The target was a VOC domain-containing protein from Actinomycetes.

Target sequence: MTQPFEAGVVVRDLEVMERFYGEVLGCVPVHRSRIPQAIAGPAGLGGQLLVVWLEVPSGGRIKLIHPRVSAASVPSAVPLAERCGLAYLTFYVDDIAPLVAVLPAAGGRPLSSPVVVSVRGRRISFWADPEGNGVELVDRRGGGLEAG

Starting binder sequence: GKFIDEDGNEKTFAELVDIAYRNPGEPIYVRYEWDDDDDDEFGSDDVDYFVIWADDDGVLFVANWDEDLNRYVVIL

Folding the sequences together gives this model.
Amino acid sequence: MTQPFEAGVVVRDLEVMERFYGEVLGCVPVHRSRIPQAIAGPAGLGGQLLVVWLEVPSGGRIKLIHPRVSAASVPSAVPLAERCGLAYLTFYVDDIAPLVAVLPAAGGRPLSSPVVVSVRGRRISFWADPEGNGVELVDRRGGGLEAG
Amino acid sequence: GKFIDEDGNEKTFAELVDIAYRNPGEPIYVRYEWDDDDDDEFGSDDVDYFVIWADDDGVLFVANWDEDLNRYVVIL
């Protein structure tokens, strides 16, 4: 039982969302598959899909799931904890500052004020991705060198 | 669209699954021929290749051929 954790995200604009998670957040595309309704339907996924698998640098995978028939848009709540259900995905990054600078141009929207906050000595930042899904960035360089 | 097995016979997905469960460890190689309507929105090719098998514990796997990796990649 060593298979990685994976999250599936249904998207309406695959090109924009692939760029956000791939080129901006550094996830690596590893496979693309057209999945016919004949397979997707019995699996409980609905109709025909185009799926892109992205490896997350800190571990796990994201599947960007693009159905042929566009899905309804249901963005994450603001504040994120106001609605039950899946709220956000967390990405551990080496340096949050350059990402915060470029995310708006890629369609990201900050969900916190100030944009970067410190919690228990770790810097974090909450965003909506281009389609309104919650994203947490955690700067794994908390404090740099041990003891200073 | 439709699945065609290695003998050239059309099979439904349900039939392929039944065959896989009856023959654990024996992969079933098929091509999926997309209808013209299907292909317009997702790609230029009209065929994809899948393999379907069940393991000894009854877990079903479906994999899709990746031309860039030159191997099947499990998708379900």

All structures and effects described here were predicted by computation, and none was measured in an experiment.

## Mutant 1: position 64

The first mutant had glutamine in place of the binder's Asn64, a strand residue that hydrogen-bonded to the target's His31 and Ser33. The mutation was expected to hurt. Glutamine kept the bond to Ser33 and reached the backbone of the target's Arg34, but it let go of His31, which was probably the more valuable partner.

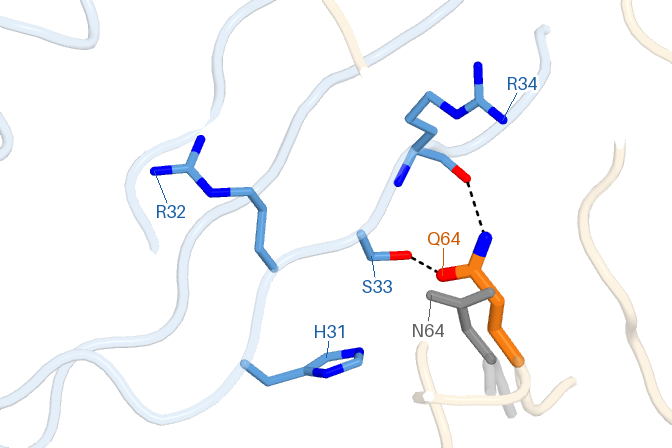
Glutamine in place of Asn64 near the target's His31, Ser33 and Arg34, with the old side chain gray, the new one orange and target residues blue. Dashes in these pictures mark polar contacts in a single prediction; the text follows the consensus of the predictions, so the two can differ.

## Mutant 2: positions 50 and 64

Glutamine in place of Asn64 was now paired with serine in place of Phe50, whose ring rested on the target's Pro36 and Ile39. The modelled interaction got much weaker, and no reliable binding arrangement emerged. Since glutamine alone had done less harm, the further loss pointed to serine, presumably too small and polar to cover this hydrophobic patch.

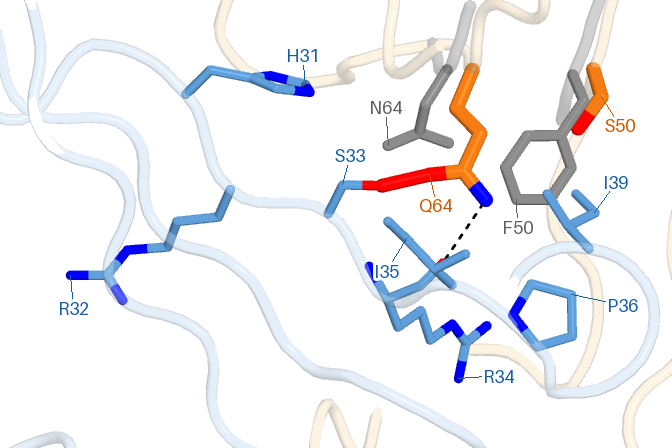
Glutamine in place of Asn64 and serine in place of Phe50, with target residues His31 to Pro36 and Ile39.

## Mutant 3: positions 3 and 13

The binder received leucine in place of Phe3 and valine in place of Phe13. Both rings had lain against Ala38 and Ile39 of a target helix, and Phe13 also met Pro42. The pair was expected to hurt. Val13 kept the same partners, while Leu3 only grazed its own, suggesting that smaller side chains covered the helix less fully.

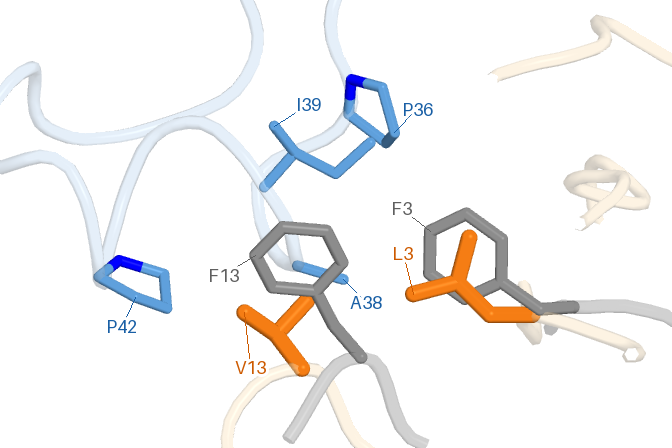
Leucine in place of Phe3 and valine in place of Phe13, beside the target's Pro36, Ala38, Ile39 and Pro42.

## Mutant 4: positions 3, 13, 32 and 48

At the same target helix, this mutant had tyrosine in place of Phe3 and leucine in place of Phe13. It also had valine in place of Tyr32, which touched the target's Pro36, and glutamate in place of Asp48, which formed a salt bridge with the target's Arg34. The modelled interaction became far weaker. With the binder's placement uncertain, the loss could not be traced to any one mutation.

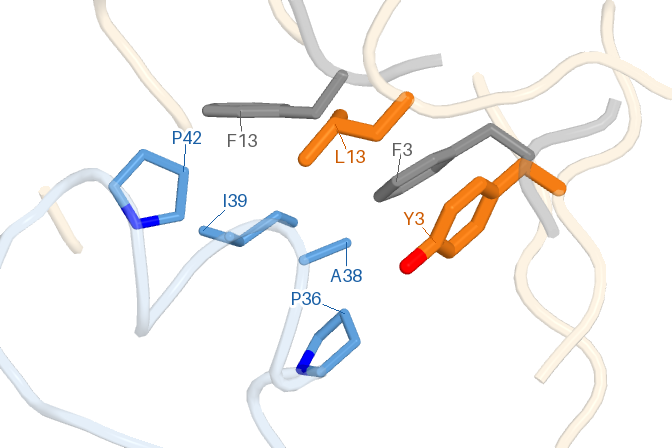
Tyrosine in place of Phe3 and leucine in place of Phe13, with the target's Pro36, Ala38, Ile39 and Pro42.

## Mutant 5: position 34

Glutamate in place of the binder's Trp34 changed a loop residue that lay against the target's Arg34, Pro36 and Gln48. This single mutation was expected to hurt badly, and it left no dependable model of the complex. A negative charge might have suited the arginine, but it apparently could not replace the broad, flat surface of an indole ring.

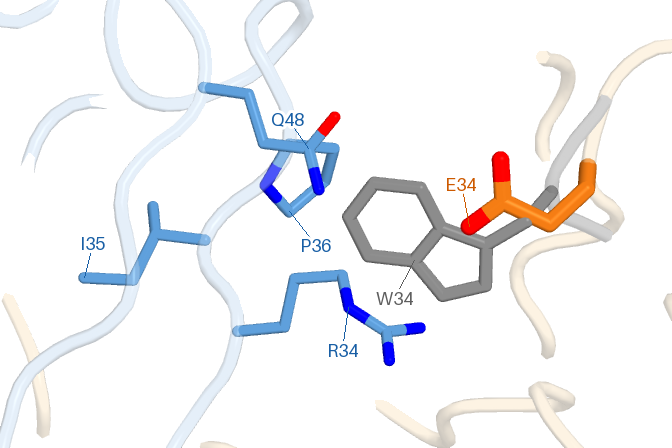
Glutamate in place of Trp34, near the target's Arg34, Ile35, Pro36 and Gln48.

## Mutant 6: positions 41, 45, 48 and 69

Alanine in place of Glu41, which leaned on the target's Arg68, came with asparagine in place of Asp48, the partner of the target's Arg34. The mutant also had histidine in place of Asp45, which made no lasting contact, and asparagine in place of Leu69, which brushed the target's Val30.

The modelled interaction weakened sharply. Ala41 lost touch with the target, neutral Asn48 could form no salt bridge, and the binder's Asn64 slipped off the target's His31. His45 and Asn69 added nothing, and the harm may have come from several of these losses together.

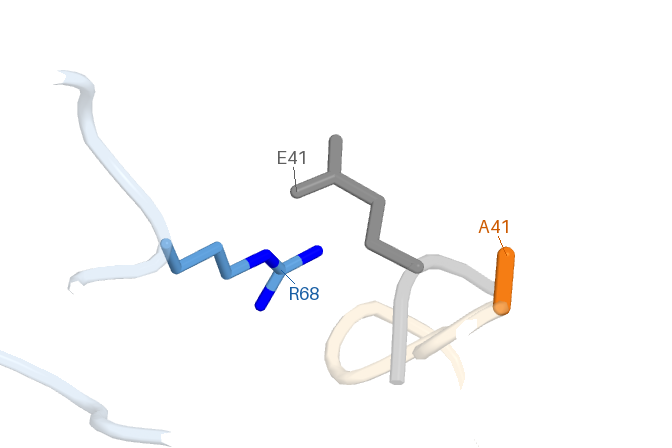
Alanine in place of Glu41, with the target's Arg68.

## Mutant 7: position 45

Serine in place of Asp45 altered a binder loop residue with no stable partner on the target. The modelled interaction was essentially unchanged, and the starting binder remained the best design so far. Ser45 hydrogen-bonded to the target's Arg34 through its backbone, a contact that needed no particular side chain and brought no evident gain.

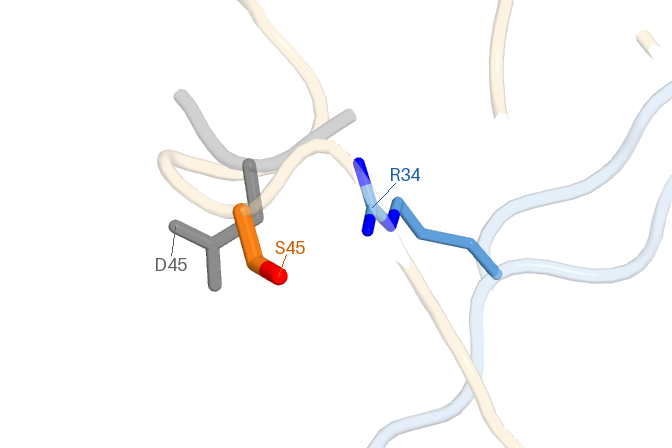
Serine in place of Asp45, beside the target's Arg34.

## Mutant 8: positions 42, 50, 62 and 69

This mutant had leucine in place of Phe42, which nestled among the target's Arg34, Gln48, Leu50 and Arg68, and valine in place of Phe50, which covered the target's Pro36 and Ile39. Methionine stood in place of both Val62, next to that isoleucine, and Leu69, at the fringe of the target's Val30.

The set was expected to hurt greatly, and the binder could not be placed with confidence. Every new residue was hydrophobic, so shape probably mattered too, with the lost aromatic rings as plausible but unproven causes.

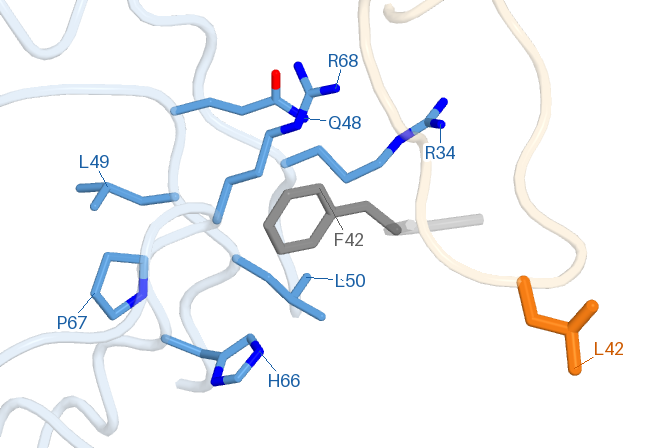
Leucine in place of Phe42, with the mutant laid onto the earlier design's pose, near the target's Arg34, Gln48, Leu50 and Arg68.

## Mutant 9: positions 14, 34, 64 and 68

Tyrosine in place of Trp34, which met the target's Arg34, Pro36 and Gln48, accompanied glutamate in place of Asn64, which bonded to the target's His31 and Ser33. Away from any steady contact, the binder also took aspartate in place of Ala14 and asparagine in place of Asp68.

The modelled interaction got much weaker. Glu64 kept both partners. Tyr34 gained a hydrogen bond to the target's Arg34 but missed Gln48, and the binder's Phe13 left the target's Ala38. Thinner packing may have contributed, though these shifts did not clearly explain so large a loss.

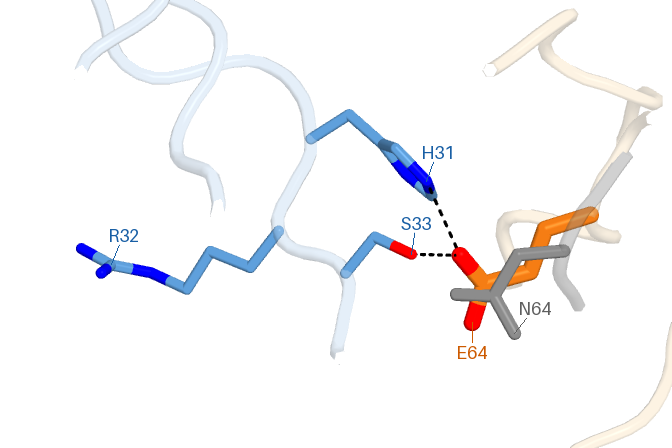
Glutamate in place of Asn64, with the target's His31, Arg32 and Ser33.

## Mutant 10: positions 13 and 48

Glutamine in place of Phe13, at the target's Ala38, Ile39 and Pro42, was combined with lysine in place of Asp48, opposite the target's Arg34. The combination was expected to hurt severely, and it gave no trustworthy pose. Either mutation could have been responsible, since one set a polar group against a nonpolar helix and the other brought like charges together.

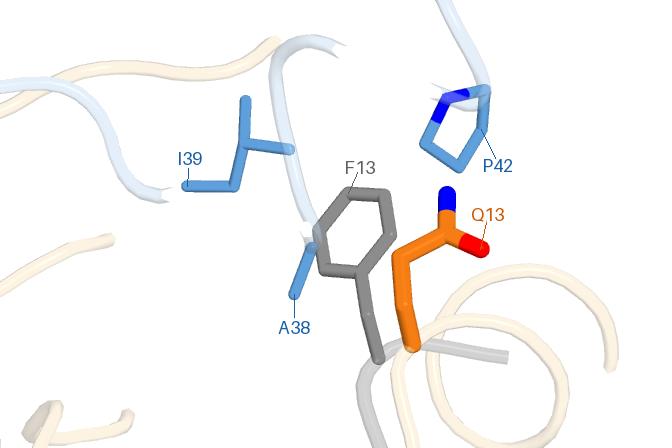
Glutamine in place of Phe13, beside the target's Ala38, Ile39 and Pro42.

## Mutant 11: positions 13 and 41

The binder took tyrosine in place of Phe13, on the target helix, and phenylalanine in place of Glu41, against the target's Arg68. The modelled interaction got stronger, and this became the best design so far. Tyr13 preserved the packing on the target's Ala38, Ile39 and Pro42, while Phe41 met both Arg68 and Leu50. A ring can lie along an arginine while covering a nearby hydrophobic group, which may explain the gain, although neither mutation was tested alone.

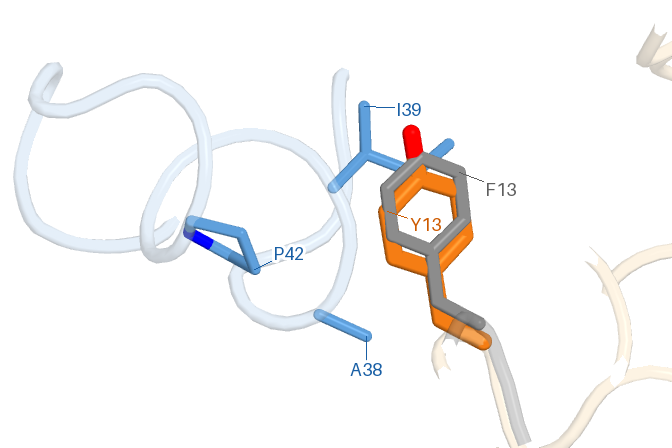
Tyrosine in place of Phe13, with the target's Ala38, Ile39 and Pro42.

## Mutant 12: positions 9, 39, 64 and 69

Building on Tyr13 and Phe41, this mutant had serine in place of Asn64, the partner of the target's His31 and Ser33, and lysine in place of Leu69, which skimmed the target's Val30. It added glutamate in place of Asn9 and alanine in place of Asp39. Neither old residue had a steady contact, as Asp39 no longer formed its original salt bridge with the target's Arg34.

The mutations were expected to help, and all four were carried forward. Ser64 kept both hydrogen bonds and Lys69 bonded to the backbone of Val30, while Glu9 stayed clear and Ala39 only grazed Arg34. Elsewhere, the binder's Trp34, Asp38 and Phe42 gained contacts with the target's Ile35, Gln48 and Arg68 respectively, and its Asp37 and Leu76 lost some. The benefit may have reflected a better overall fit.

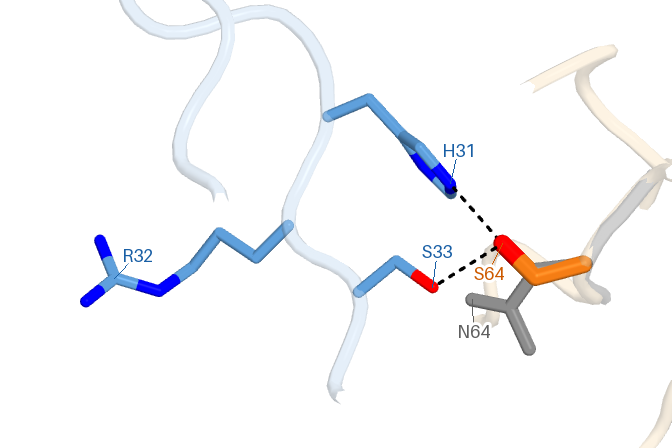
Serine in place of Asn64, near the target's His31, Arg32 and Ser33.

## Mutant 13: positions 46 and 50

Tryptophan in place of Phe50, over the target's Pro36 and Ile39, came with phenylalanine in place of Asp46, which brushed the target's Arg34. The modelled interaction got weaker. Phe46 found no partner. Trp50 extended to the target's Ile35, but the binder's Trp34 lost its packing on Ile35, Pro36 and Gln48. The larger ring may have displaced Trp34, a cost that new polar contacts from the binder's Asp37 did not appear to offset.

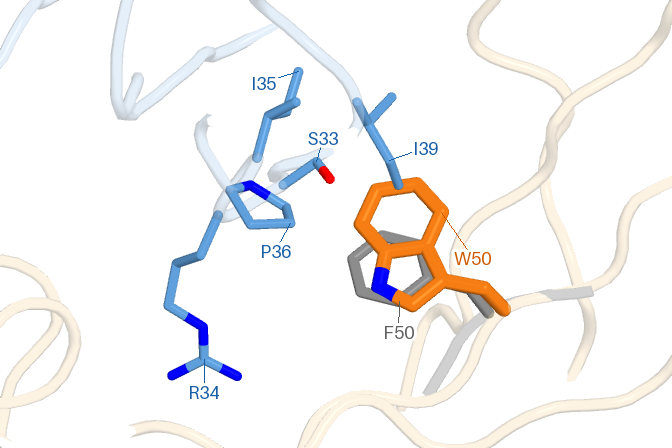
Tryptophan in place of Phe50, with target residues Ser33 to Pro36 and Ile39.

## Mutant 14: positions 3 and 48

This mutant paired leucine in place of Phe3, which touched the target's Ala38 and Ile39, with asparagine in place of Asp48, which was salt-bridged to the target's Arg34. It was expected to hurt considerably. Leu3 held only Ala38, Asn48 scarcely met Arg34, and the binder's Tyr13 and Trp34 also lost packing, although its Asp37 gained polar contacts. Losing a ring and a charge together probably loosened the surrounding interface.

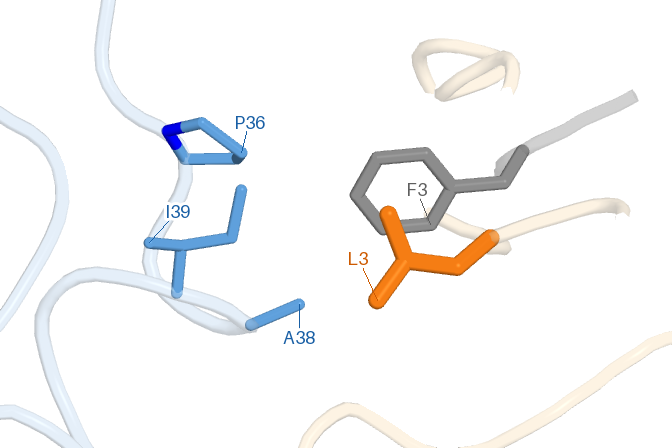
Leucine in place of Phe3, beside the target's Pro36, Ala38 and Ile39.

## Mutant 15: position 47

Isoleucine in place of Val47 enlarged a binder strand residue that only just reached the target's Arg34. The mutation was expected to make little difference and was not kept. Ile47 remained peripheral, so its extra carbon probably had little to cover, although the neighbouring Asp48 now also packed against the arginine.

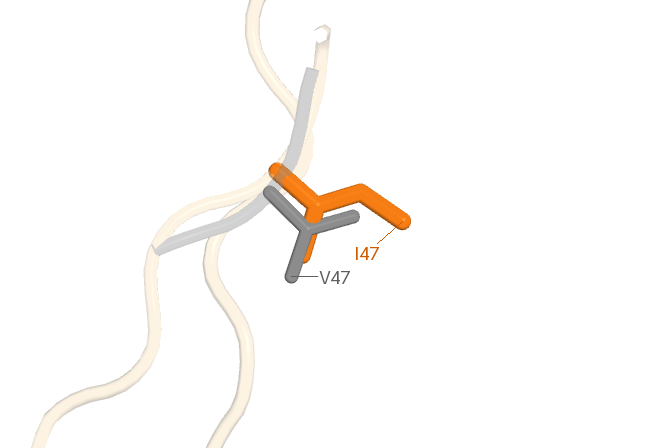
Isoleucine in place of Val47, with no target residue close enough to be drawn.

## Mutant 16: positions 45 and 75

The binder took glutamate in place of Asp45, whose backbone by now bonded to the target's Arg34, and aspartate in place of Ile75, which rested on the target's Ile35 and Trp53. The modelled interaction stayed about the same, and mutant 12 remained the best design so far. Glu45 preserved the backbone bond. Asp75 left Ile35 but still touched Trp53 and hydrogen-bonded to the target's His31 and Ser33. These bonds may have balanced the lost packing, including that of the binder's Phe3 on the target's Ala38.

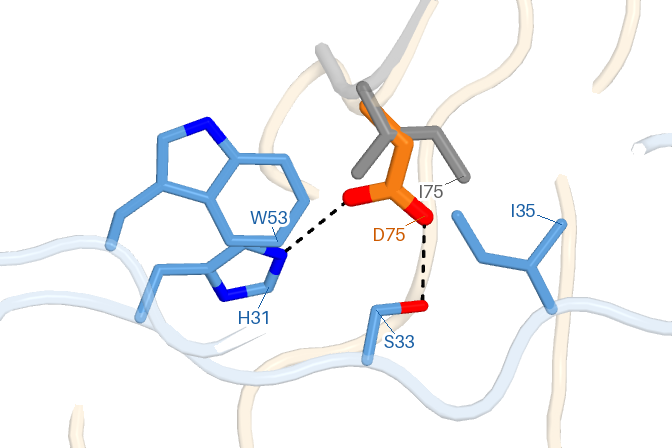
Aspartate in place of Ile75, among the target's His31, Ser33, Ile35 and Trp53.

## Mutant 17: positions 13 and 62

Tryptophan was put in place of both Tyr13, on the target's Ala38, Ile39 and Pro42, and Val62, on that same isoleucine. The modelled interaction became far weaker. Trp62 reached the target's Ile35, but Trp13 missed Pro42, and the binder's Ile75 and Leu76 came away from the target's Ile35 and Ala43 respectively. The added bulk around Ile39 probably kept the surfaces from closing together.

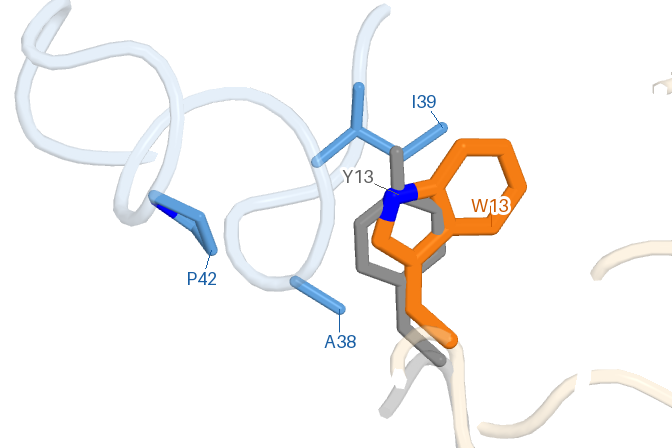
Tryptophan in place of Tyr13, near the target's Ala38, Ile39 and Pro42.

## Mutant 18: positions 39, 41, 43 and 75

This mutant had leucine in place of Phe41, which by now lay on the target's His66 and Arg68, and valine in place of Ile75, on the target's Ile35 and Trp53. Leucine in place of Ala39 and serine in place of Gly43 changed residues at the margin of the target's Arg34.

The set was expected to hurt. Val75 kept its partners and Leu39 stayed marginal, but Leu41 and Ser43 made no lasting contact. The binder's Trp34, Asp38 and Phe42 also lost contacts, despite gains by its Asp37, Asp40 and Lys69. The missing ring at position 41 was a plausible contributor.

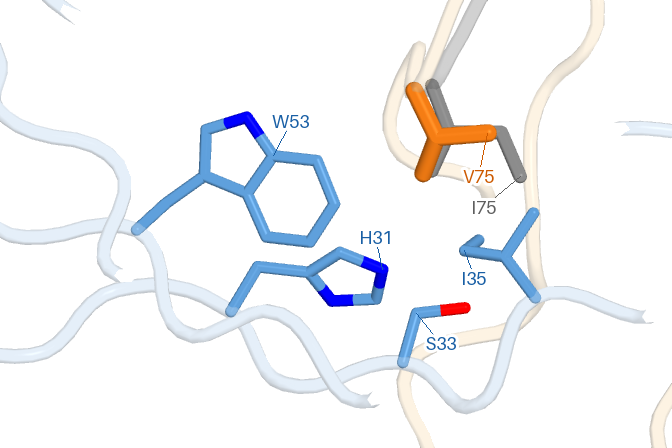
Valine in place of Ile75, with the target's His31, Ser33, Ile35 and Trp53.

## Mutant 19: position 44

Glycine in place of Ser44 removed a binder loop side chain that had no steady contact. The modelled interaction got stronger, and the mutation was kept. Gly44 itself hardly touched the target's Arg34, but the backbone of the adjacent Gly43 now hydrogen-bonded to it, and the binder's Phe3 reached the target's Pro36. Glycine allows backbone angles that other residues resist, which may have let the loop settle against the arginine.

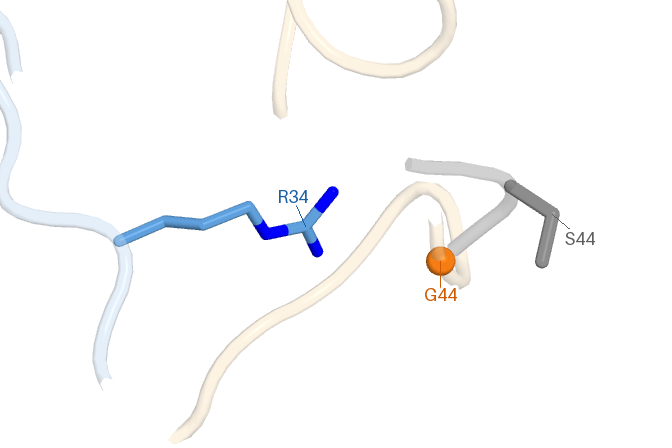
Glycine in place of Ser44, beside the target's Arg34.

## What the predictions favored

Mutant 19 was the best design overall, with a confidently modelled interface and a far stronger predicted interaction than the starting binder. It carried Glu9, Tyr13, Ala39, Phe41, Gly44, Ser64 and Lys69.

Final binder sequence: GKFIDEDGEEKTYAELVDIAYRNPGEPIYVRYEWDDDDADFFGGDDVDYFVIWADDDGVLFVASWDEDKNRYVVIL

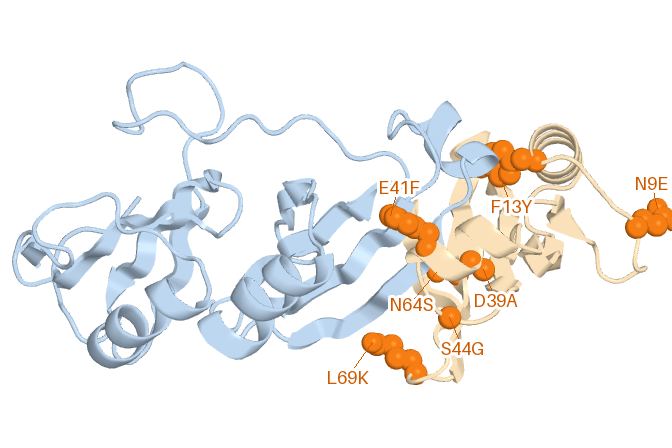
The whole final complex, with the target pale blue, the binder pale orange and side chains that differ from the start as orange spheres.

The predictions favored closely fitted aromatic cover for the target's hydrophobic stretch from Ile35 to Ala43. The binder supplied it with Phe3, Tyr13, Tyr32, Trp34 and Phe50, supported by Val62 and Leu76. Its Phe41 and Phe42 covered the region around the target's Leu50, His66 and Arg68.

The target's Arg34 was best met by the binder's Asp48 and the backbone of a glycine-rich loop, while its Arg68 paired with the binder's Asp38. Along the target's Val30 to Ser33, the predictions favored hydrogen bonds from the binder's Ser64, Asp66 and Lys69, with His31 kept engaged. Binder positions 45, 47 and 75 appeared more tolerant.

The clearest changes to avoid were glutamate at binder position 34, serine at 50 and glutamine at 64. Mutants that replaced Asp48, exchanged interface rings for nonaromatic side chains, or put tryptophan at 13, 50 or 62 also had weaker predicted interactions, though always alongside other mutations.